Designing a minibinder for an anti-sigma factor antagonist

The target is an anti-sigma factor antagonist: MLPFLEVFYPQSLIVLIFYRGKVNSMSSTELMTLRENGDINIIEIKTDLSSYAASDLRRMLESLLSQNIGKVVVNLSAVNHINSTAVGALVGVAKRLRQEGGDLKICGLAENLTRTFNLIGASSVVEIYESEKSALAAF

The starting binder is: SKEERLEELMEEIKEKMPGLAKVKEEEASSEESKAKKQAKIDAIMKKADEDGLALFFEFVNLKQQ

Structure prediction before any mutation:
Amino acid sequence: MLPFLEVFYPQSLIVLIFYRGKVNSMSSTELMTLRENGDINIIEIKTDLSSYAASDLRRMLESLLSQNIGKVVVNLSAVNHINSTAVGALVGVAKRLRQEGGDLKICGLAENLTRTFNLIGASSVVEIYESEKSALAAF
Amino acid sequence: SKEERLEELMEEIKEKMPGLAKVKEEEASSEESKAKKQAKIDAIMKKADEDGLALFFEFVNLKQQ
Repeated sequence: MLPFLEVFYPQSLIVLIFYRGKVNSMSSTELMTLRENGDINIIEIKTDLSSYAASDLRRMLESLLSQNIGKVVVNLSAVNHINSTAVGALVGVAKRLRQEGGDLKICGLAENLTRTFNLIGASSVVEIYESEKSALAAF
Repeated sequence: SKEERLEELMEEIKEKMPGLAKVKEEEASSEESKAKKQAKIDAIMKKADEDGLALFFEFVNLKQQ
């Protein structure tokens, strides 16, 4: 029997896509996707990180922590706006992963948001990379 | 208004992170003094909890608009 994740994820994603037009609350596939590259889990954010998306990001990060996933990349290349809740989640989980010998790295952050991250000192807590490739290589 | 919200956020920063509020008010015109100011900010924010970081992000993000 194939792992539940592999068989049911594709079918669940298809079902969620069919239902998304009927409900204002969007599925996690619409807002973000989870990919694997070796022992690194990559969260690709597909929409701005406000409201639901920020909450979904925290939920996904907490789920990865509960599964003992130690290496995370959050790809923000499609993101134009981030609220403070999302920033808190990113930095908070990065600190927790680092305490366990892992890390959370972000990539593709817009230039204006990178300036803000630098100004608030967040870049000393979470590593920022220009691309997903460079973030993966830095593990 | 933007100015009123910035004042509210700074008052919250003063309550939660008074050292950060003091450093933020420092004048820094030279590159050396800006670097020193930023180093103080970085040191304070390295120890901040999520609520403190979220508060300071909201302030800086709004101020830049």

Every structure and outcome described here is a model's prediction, plausible but untested by experiment.

Problem: Do the binder substitutions M45W and F57L sacrifice binding strength?

Solution: Yes, predicted strength falls sharply. M45 in helix 3 rests against target I120, while F57 in helix 4 covers target I82, N83, S84, V87, T116 and I120. The variant cannot be placed reliably. Leucine may underfill the ring's space, or tryptophan may crowd the interface. The start remains the running best.

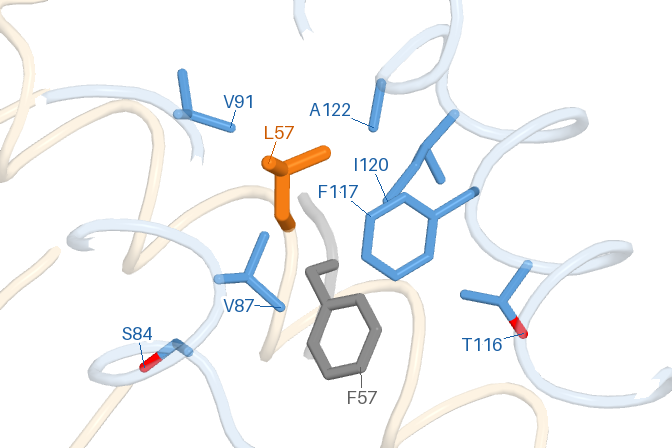
F57L near target V87, T116 and I120, with the old side chain gray, the new one orange and target residues blue. The close-ups each come from a single predicted structure, whose polar contacts are dashed; the text goes by what most predictions agree on, which may be fewer bonds.

Problem: Is the binder worse than the running best after Q38L, D42Y and V60L?

Solution: Yes, it is predicted to bind far worse, with no dependable arrangement. Q38 in helix 3 hydrogen-bonds to the backbone of target N118 and L119, which leucine's side chain cannot do. Added bulk at peripheral D42, or where V60 meets target T116, L119 and I120, could also contribute.

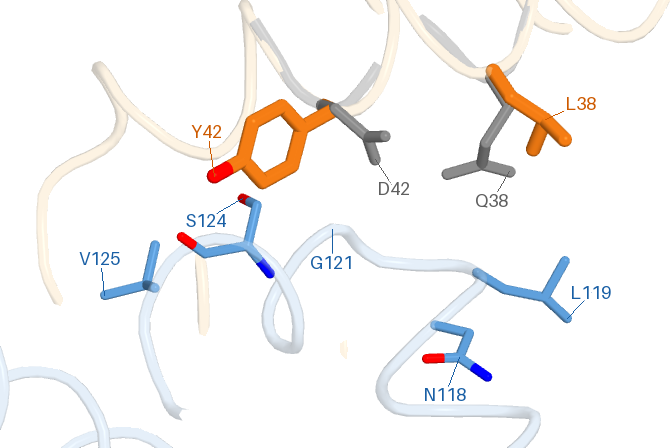
Q38L and D42Y, overlaid on the earlier pose, near target N118, L119 and G121.

Problem: What happens to binding when the binder carries M10F, E25A and L53Y?

Solution: Predicted binding improves greatly, and this becomes the running best. Binder positions 10 and 25, in helices 1 and 2, make no lasting target contact before or after. In helix 4, L53 touches target V87, V91 and I120, whereas Y53 meets V91 and A122. The ring's longer reach is the likeliest explanation, though this step does not isolate it.

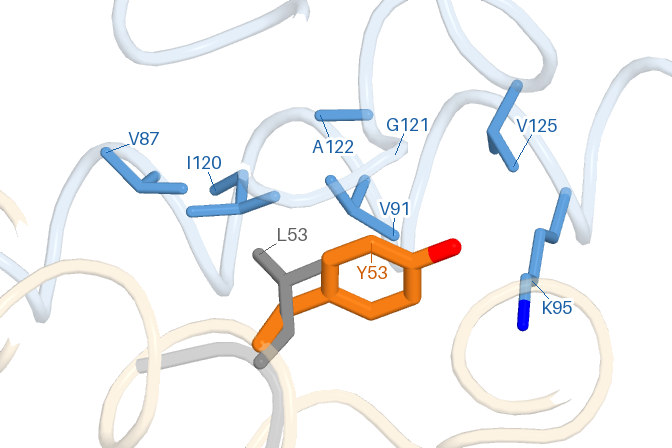
L53Y among target V87, V91, I120 and A122.

Problem: Do A54M, F57R and N61L reduce the binder's affinity?

Solution: Yes, modelled affinity drops steeply, and no clear binding mode emerges. Arginine brings a charge to the largely nonpolar patch under binder F57, probably a costly mismatch. Methionine may also be too large where A54 meets target S84. Binder N61 has no stable contact to lose.

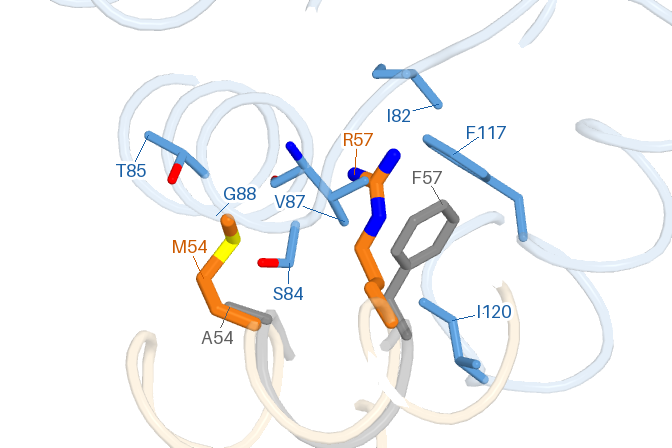
F57R and A54M, overlaid on the earlier pose, near target S84, V87 and I120.

Problem: Do A48D, E50S and V60Y cost the binder any strength?

Solution: Yes, the predicted cost is large. Loop position 48 keeps its backbone hydrogen bond to target K95. S50 still touches target G88 but gives up glutamate's salt bridge to R58 and contact with G92. Binder Y60 and M45 both lose target I120, suggesting that the bulky ring disturbs nearby packing.

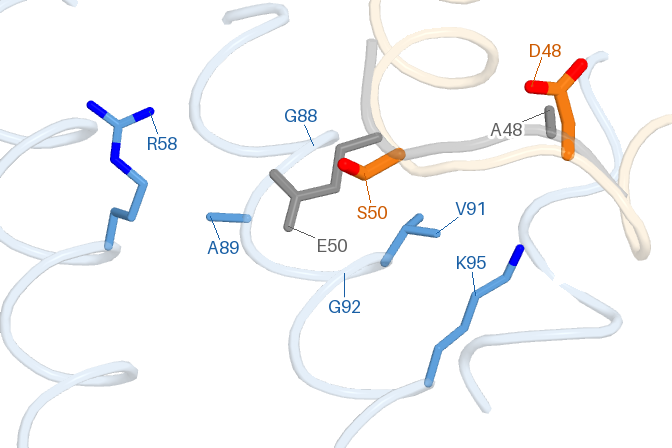
E50S and A48D near target R58, G88 and K95.

Problem: Is the binder worse than the running best after A48E and Y53Q?

Solution: Yes, it is expected to bind much worse. The backbone bond from position 48 to target K95 again survives. However, Q53 keeps target V91 without reaching A122, and binder E50 slips off target G92. Flexible, polar glutamine is probably a poor stand-in for an aromatic ring here.

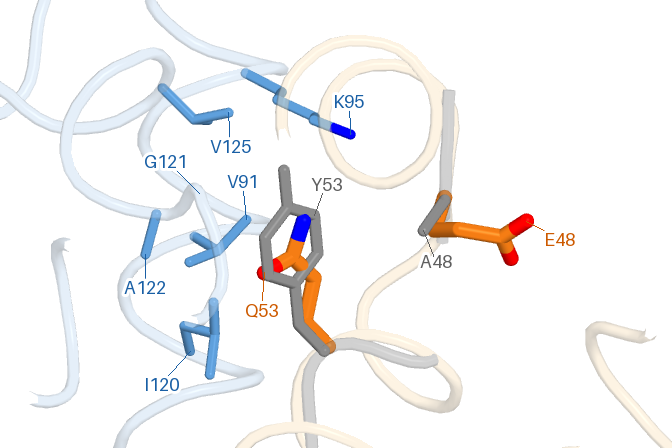
Y53Q and A48E near target V91, K95 and A122.

Problem: How does binding respond to K47W, Y53D and Q64M?

Solution: Computed binding deteriorates badly, leaving the binder's placement uncertain. Aspartate offers a short, charged side chain where Y53 lies against nonpolar target V91 and A122. Methionine is unlikely to replace Q64's hydrogen bond to target T116, while binder K47 only grazes target K95 to begin with.

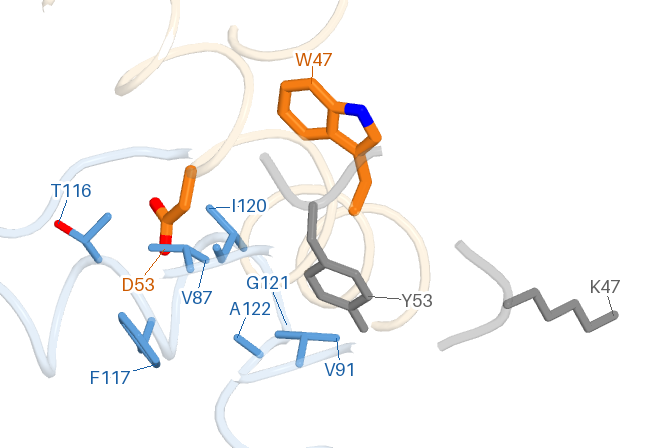
Y53D and K47W, overlaid on the earlier pose, with target V91, I120 and A122.

Problem: Do E50T and Y53F reduce the binder's affinity?

Solution: No, predicted affinity seems steady, and the running best is unchanged. F53 retains target V91 and A122 and adds G121 and V125. Meanwhile, T50 lacks the salt bridge to target R58, and binder K46 loses its backbone bond to target K95. Gains may offset losses, but tyrosine's hydroxyl appears dispensable.

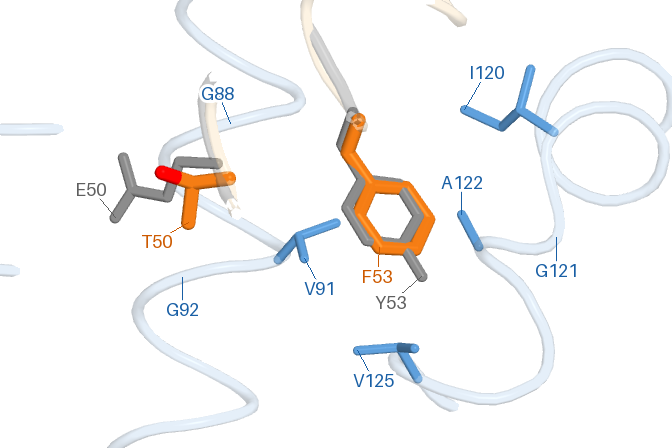
Y53F and E50T near target G88, V91, A122 and V125.

Problem: Do D42N, E50Q and F56I sacrifice binding strength?

Solution: No, modelled strength is preserved, though the substitutions are not kept. N42 stays at the fringe, and I56 touches target I120 as phenylalanine does. Q50 forfeits the bridge to target R58 and M45 leaves target I120, but Y53 gains a possibly compensating hydrogen bond to the backbone of target G121.

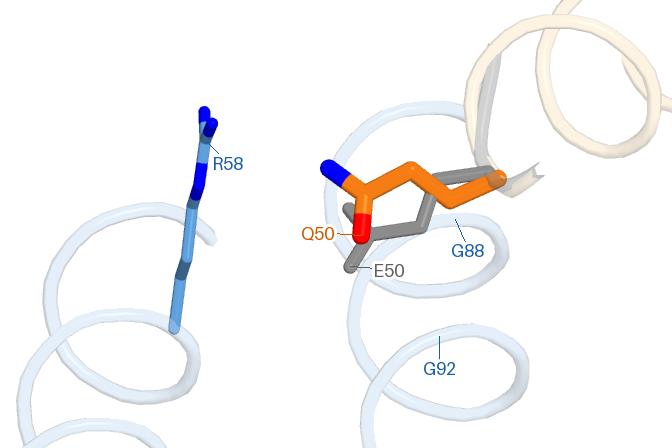
E50Q near target R58, G88 and G92, with the old binder overlaid on the new pose.

Problem: Is the binder worse than the running best after E50D, F57R and E58K?

Solution: Yes, it binds far worse in the model, which finds no convincing fit. E50D preserves the charge facing target R58, and binder E58 merely brushes target S84. Suspicion therefore falls mainly on exchanging the well-packed F57 ring for charged arginine.

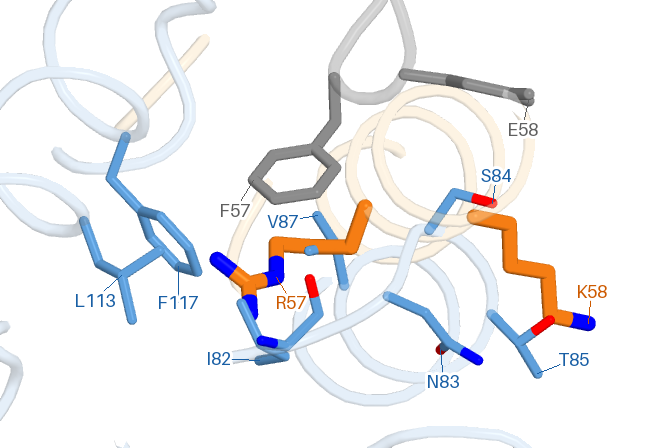
F57R and E58K, overlaid on the earlier pose, near target I82, S84 and V87.

Problem: What happens to binding when the binder carries E50R and Q64E?

Solution: Predicted binding improves, and both substitutions join the running best. R50 forms a salt bridge with target E62, despite sitting near the like charge of target R58. E64 trades the hydrogen bond to target T116 for packing against L119. Binder Y53 also gains contact with target I120 and a hydrogen bond to the G121 backbone, so some benefit may be indirect.

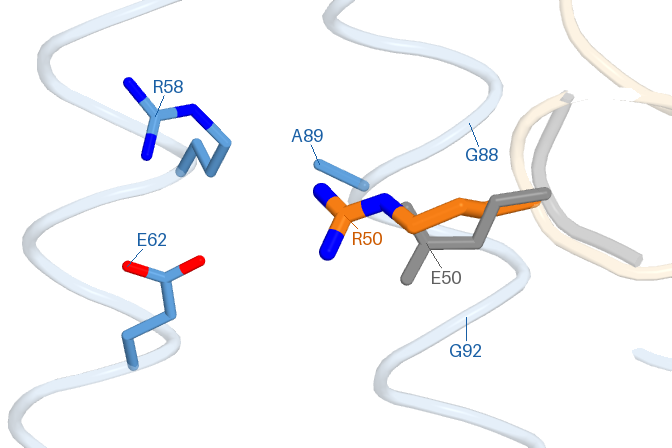
E50R near target R58, E62 and G88.

Problem: Do Q38R, F56M and F57Q lower the binder's affinity?

Solution: Yes, computed affinity decreases greatly, without a trustworthy docking position. Glutamine probably cannot reproduce F57's broad nonpolar surface. Arginine may also upset Q38's bonds to the target backbone, and the effect of methionine at position 56, beside target I120, cannot be separated out.

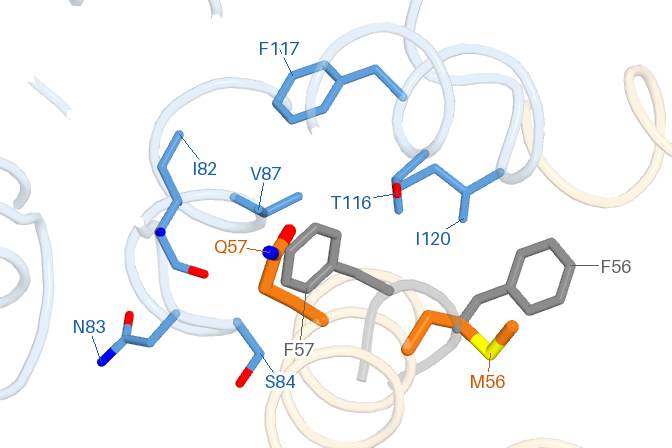
F57Q and F56M, overlaid on the earlier pose, near target V87, T116 and I120.

Problem: Do Q38E, K46L and Y53L sacrifice binding strength?

Solution: Yes, much of the predicted strength goes, along with any settled pose. Glutamate lacks the amide through which Q38 can donate hydrogen bonds, and leucine cannot make Y53's bond to target G121. Binder K46 holds target K95 through its backbone, so its side chain may matter less.

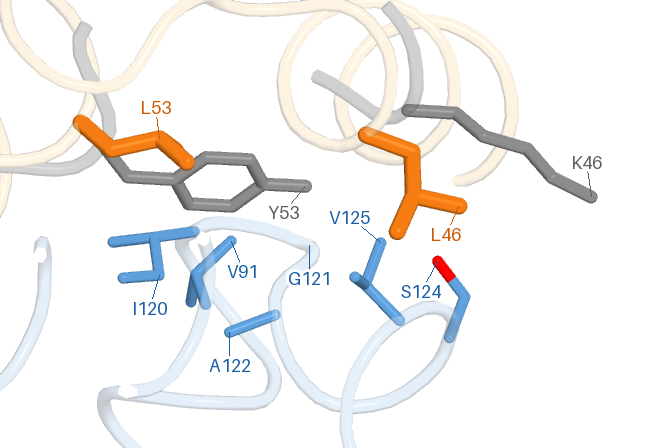
Y53L and K46L, overlaid on the earlier pose, with target V91, G121 and A122.

Problem: Is the binder worse than the running best after K47E and Y53W?

Solution: Yes, it is predicted to bind far worse, and it sits differently. W53 keeps target I120 but abandons V91, G121 and A122 for S84 and V87. E47 loses lysine's faint contact with target K95. Either the larger ring or the charge reversal could drive the shift.

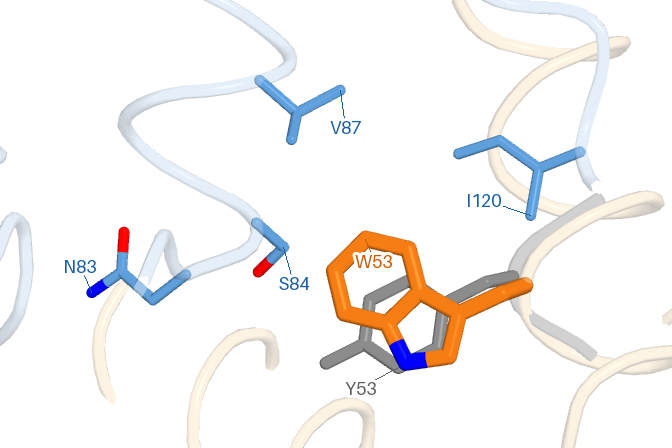
Y53W near target S84, V87 and I120, with the old binder overlaid on the new pose.

Problem: How does the binder fare with Y53A and N61K?

Solution: Modelled binding weakens severely, and the complex is poorly defined. Alanine removes both the ring and the hydroxyl of Y53, probably leaving a gap over target V91, I120 and A122. Binder N61 hardly reaches target T116, making it the less likely cause.

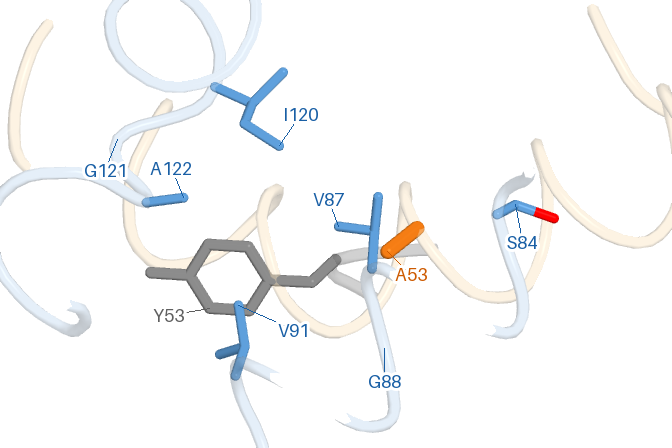
Y53A, overlaid on the earlier pose, near target V91, I120 and A122.

Problem: Do D42T, R50K and F57D reduce the binder's affinity?

Solution: Yes, expected affinity plunges, and no reliable structure results. Lysine preserves the positive charge facing target E62, and binder D42 is marginal to the interface. Replacing F57 with aspartate is the probable trouble, since it removes packing surface and puts a charge beside target V87 and I120.

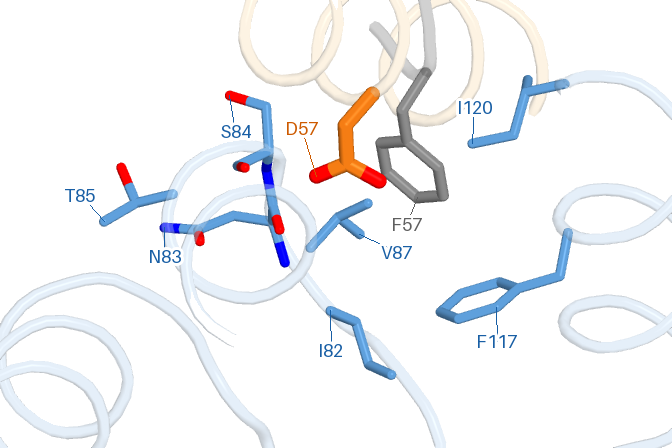
F57D, overlaid on the earlier pose, near target I82, V87 and I120.

Problem: Do K46A, R50D and Y53W sacrifice binding strength?

Solution: No, predicted strength holds, and the running best stays. A46 keeps the backbone bond to target K95, while D50 pairs with target R58 instead of E62. W53 covers target V91, I120, G121, A122 and V125. Binder F57 exchanges target I82 for F117, and binder V60 regains target T116. Tryptophan can thus fit, so its earlier result probably depends on the accompanying substitutions.

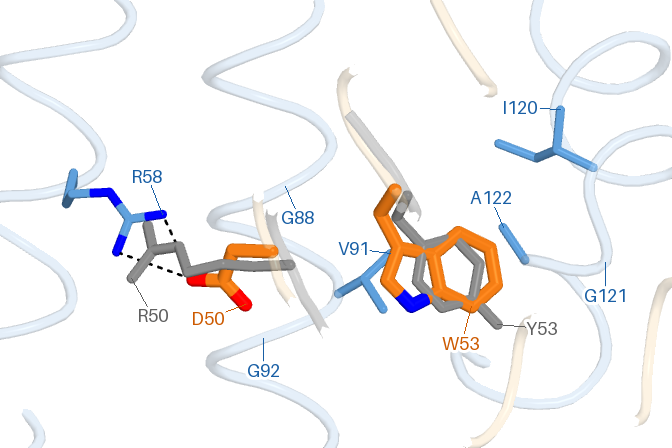
Y53W and R50D near target R58, V91 and A122.

Problem: Is the binder worse than the running best after Q38V, I41M and F56R?

Solution: Yes, computed binding is much worse, with its geometry unresolved. Valine cannot supply Q38's hydrogen bonds, and arginine puts a charge where F56 meets target I120. Either could be costly, whereas binder I41 only skims target L119.

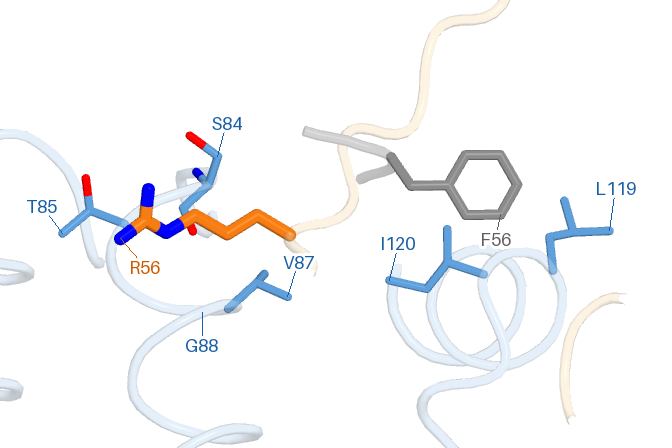
F56R, overlaid on the earlier pose, near target V87, L119 and I120.

Problem: What happens to binding when the binder carries E27A, K46A and R50D?

Solution: Predicted binding stays level, so nothing is carried forward. Loop position 27 remains off the interface, and D50 again bridges to target R58. A46 lets go of target K95 and Y53 of target I120, perhaps balanced by F57 reaching target F117 and V60 reaching target T116.

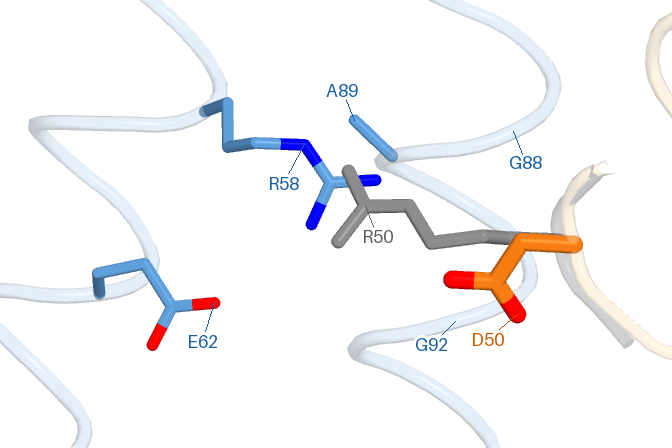
R50D near target R58, E62 and G88.

The best design overall carries M10F, E25A, E50R, L53Y and Q64E, and is predicted to bind far better than the start: SKEERLEELFEEIKEKMPGLAKVKAEEASSEESKAKKQAKIDAIMKKADRDGYALFFEFVNLKEQ

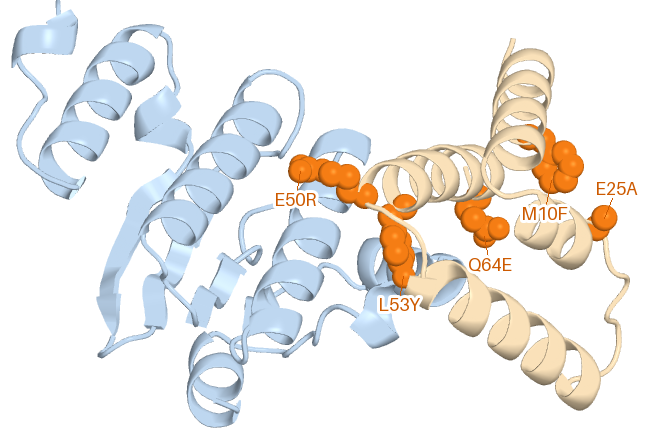
The final complex, with the target pale blue, the binder pale orange and side chains that differ from the start as orange spheres.

Against this target, the predictions favor aromatic anchors on binder helix 4. F57 covers the target patch around V87, T116 and I120, and every variant replacing it fares far worse, although always alongside other substitutions. Position 53 suits a ring reaching target V91 and A122. Tyrosine can also bond to the backbone of target G121, while phenylalanine and, in one setting, tryptophan are tolerated. Small, charged or nonaromatic polar side chains are best avoided at both anchors.

Around them, the predictions favor glutamine at binder position 38 to bond with the backbone of target N118 and L119, and a hydrophobic side chain at 56 against target I120. Keeping binder A54 and V60 compact looks prudent, though neither is tested alone. Binder positions 46 and 48 hold target K95 through their backbones, so placement probably matters more than identity. Position 50 is permissive: arginine pairs with target E62 in the best design, but acidic residues can pair with target R58, and some variants hold level with no salt bridge there.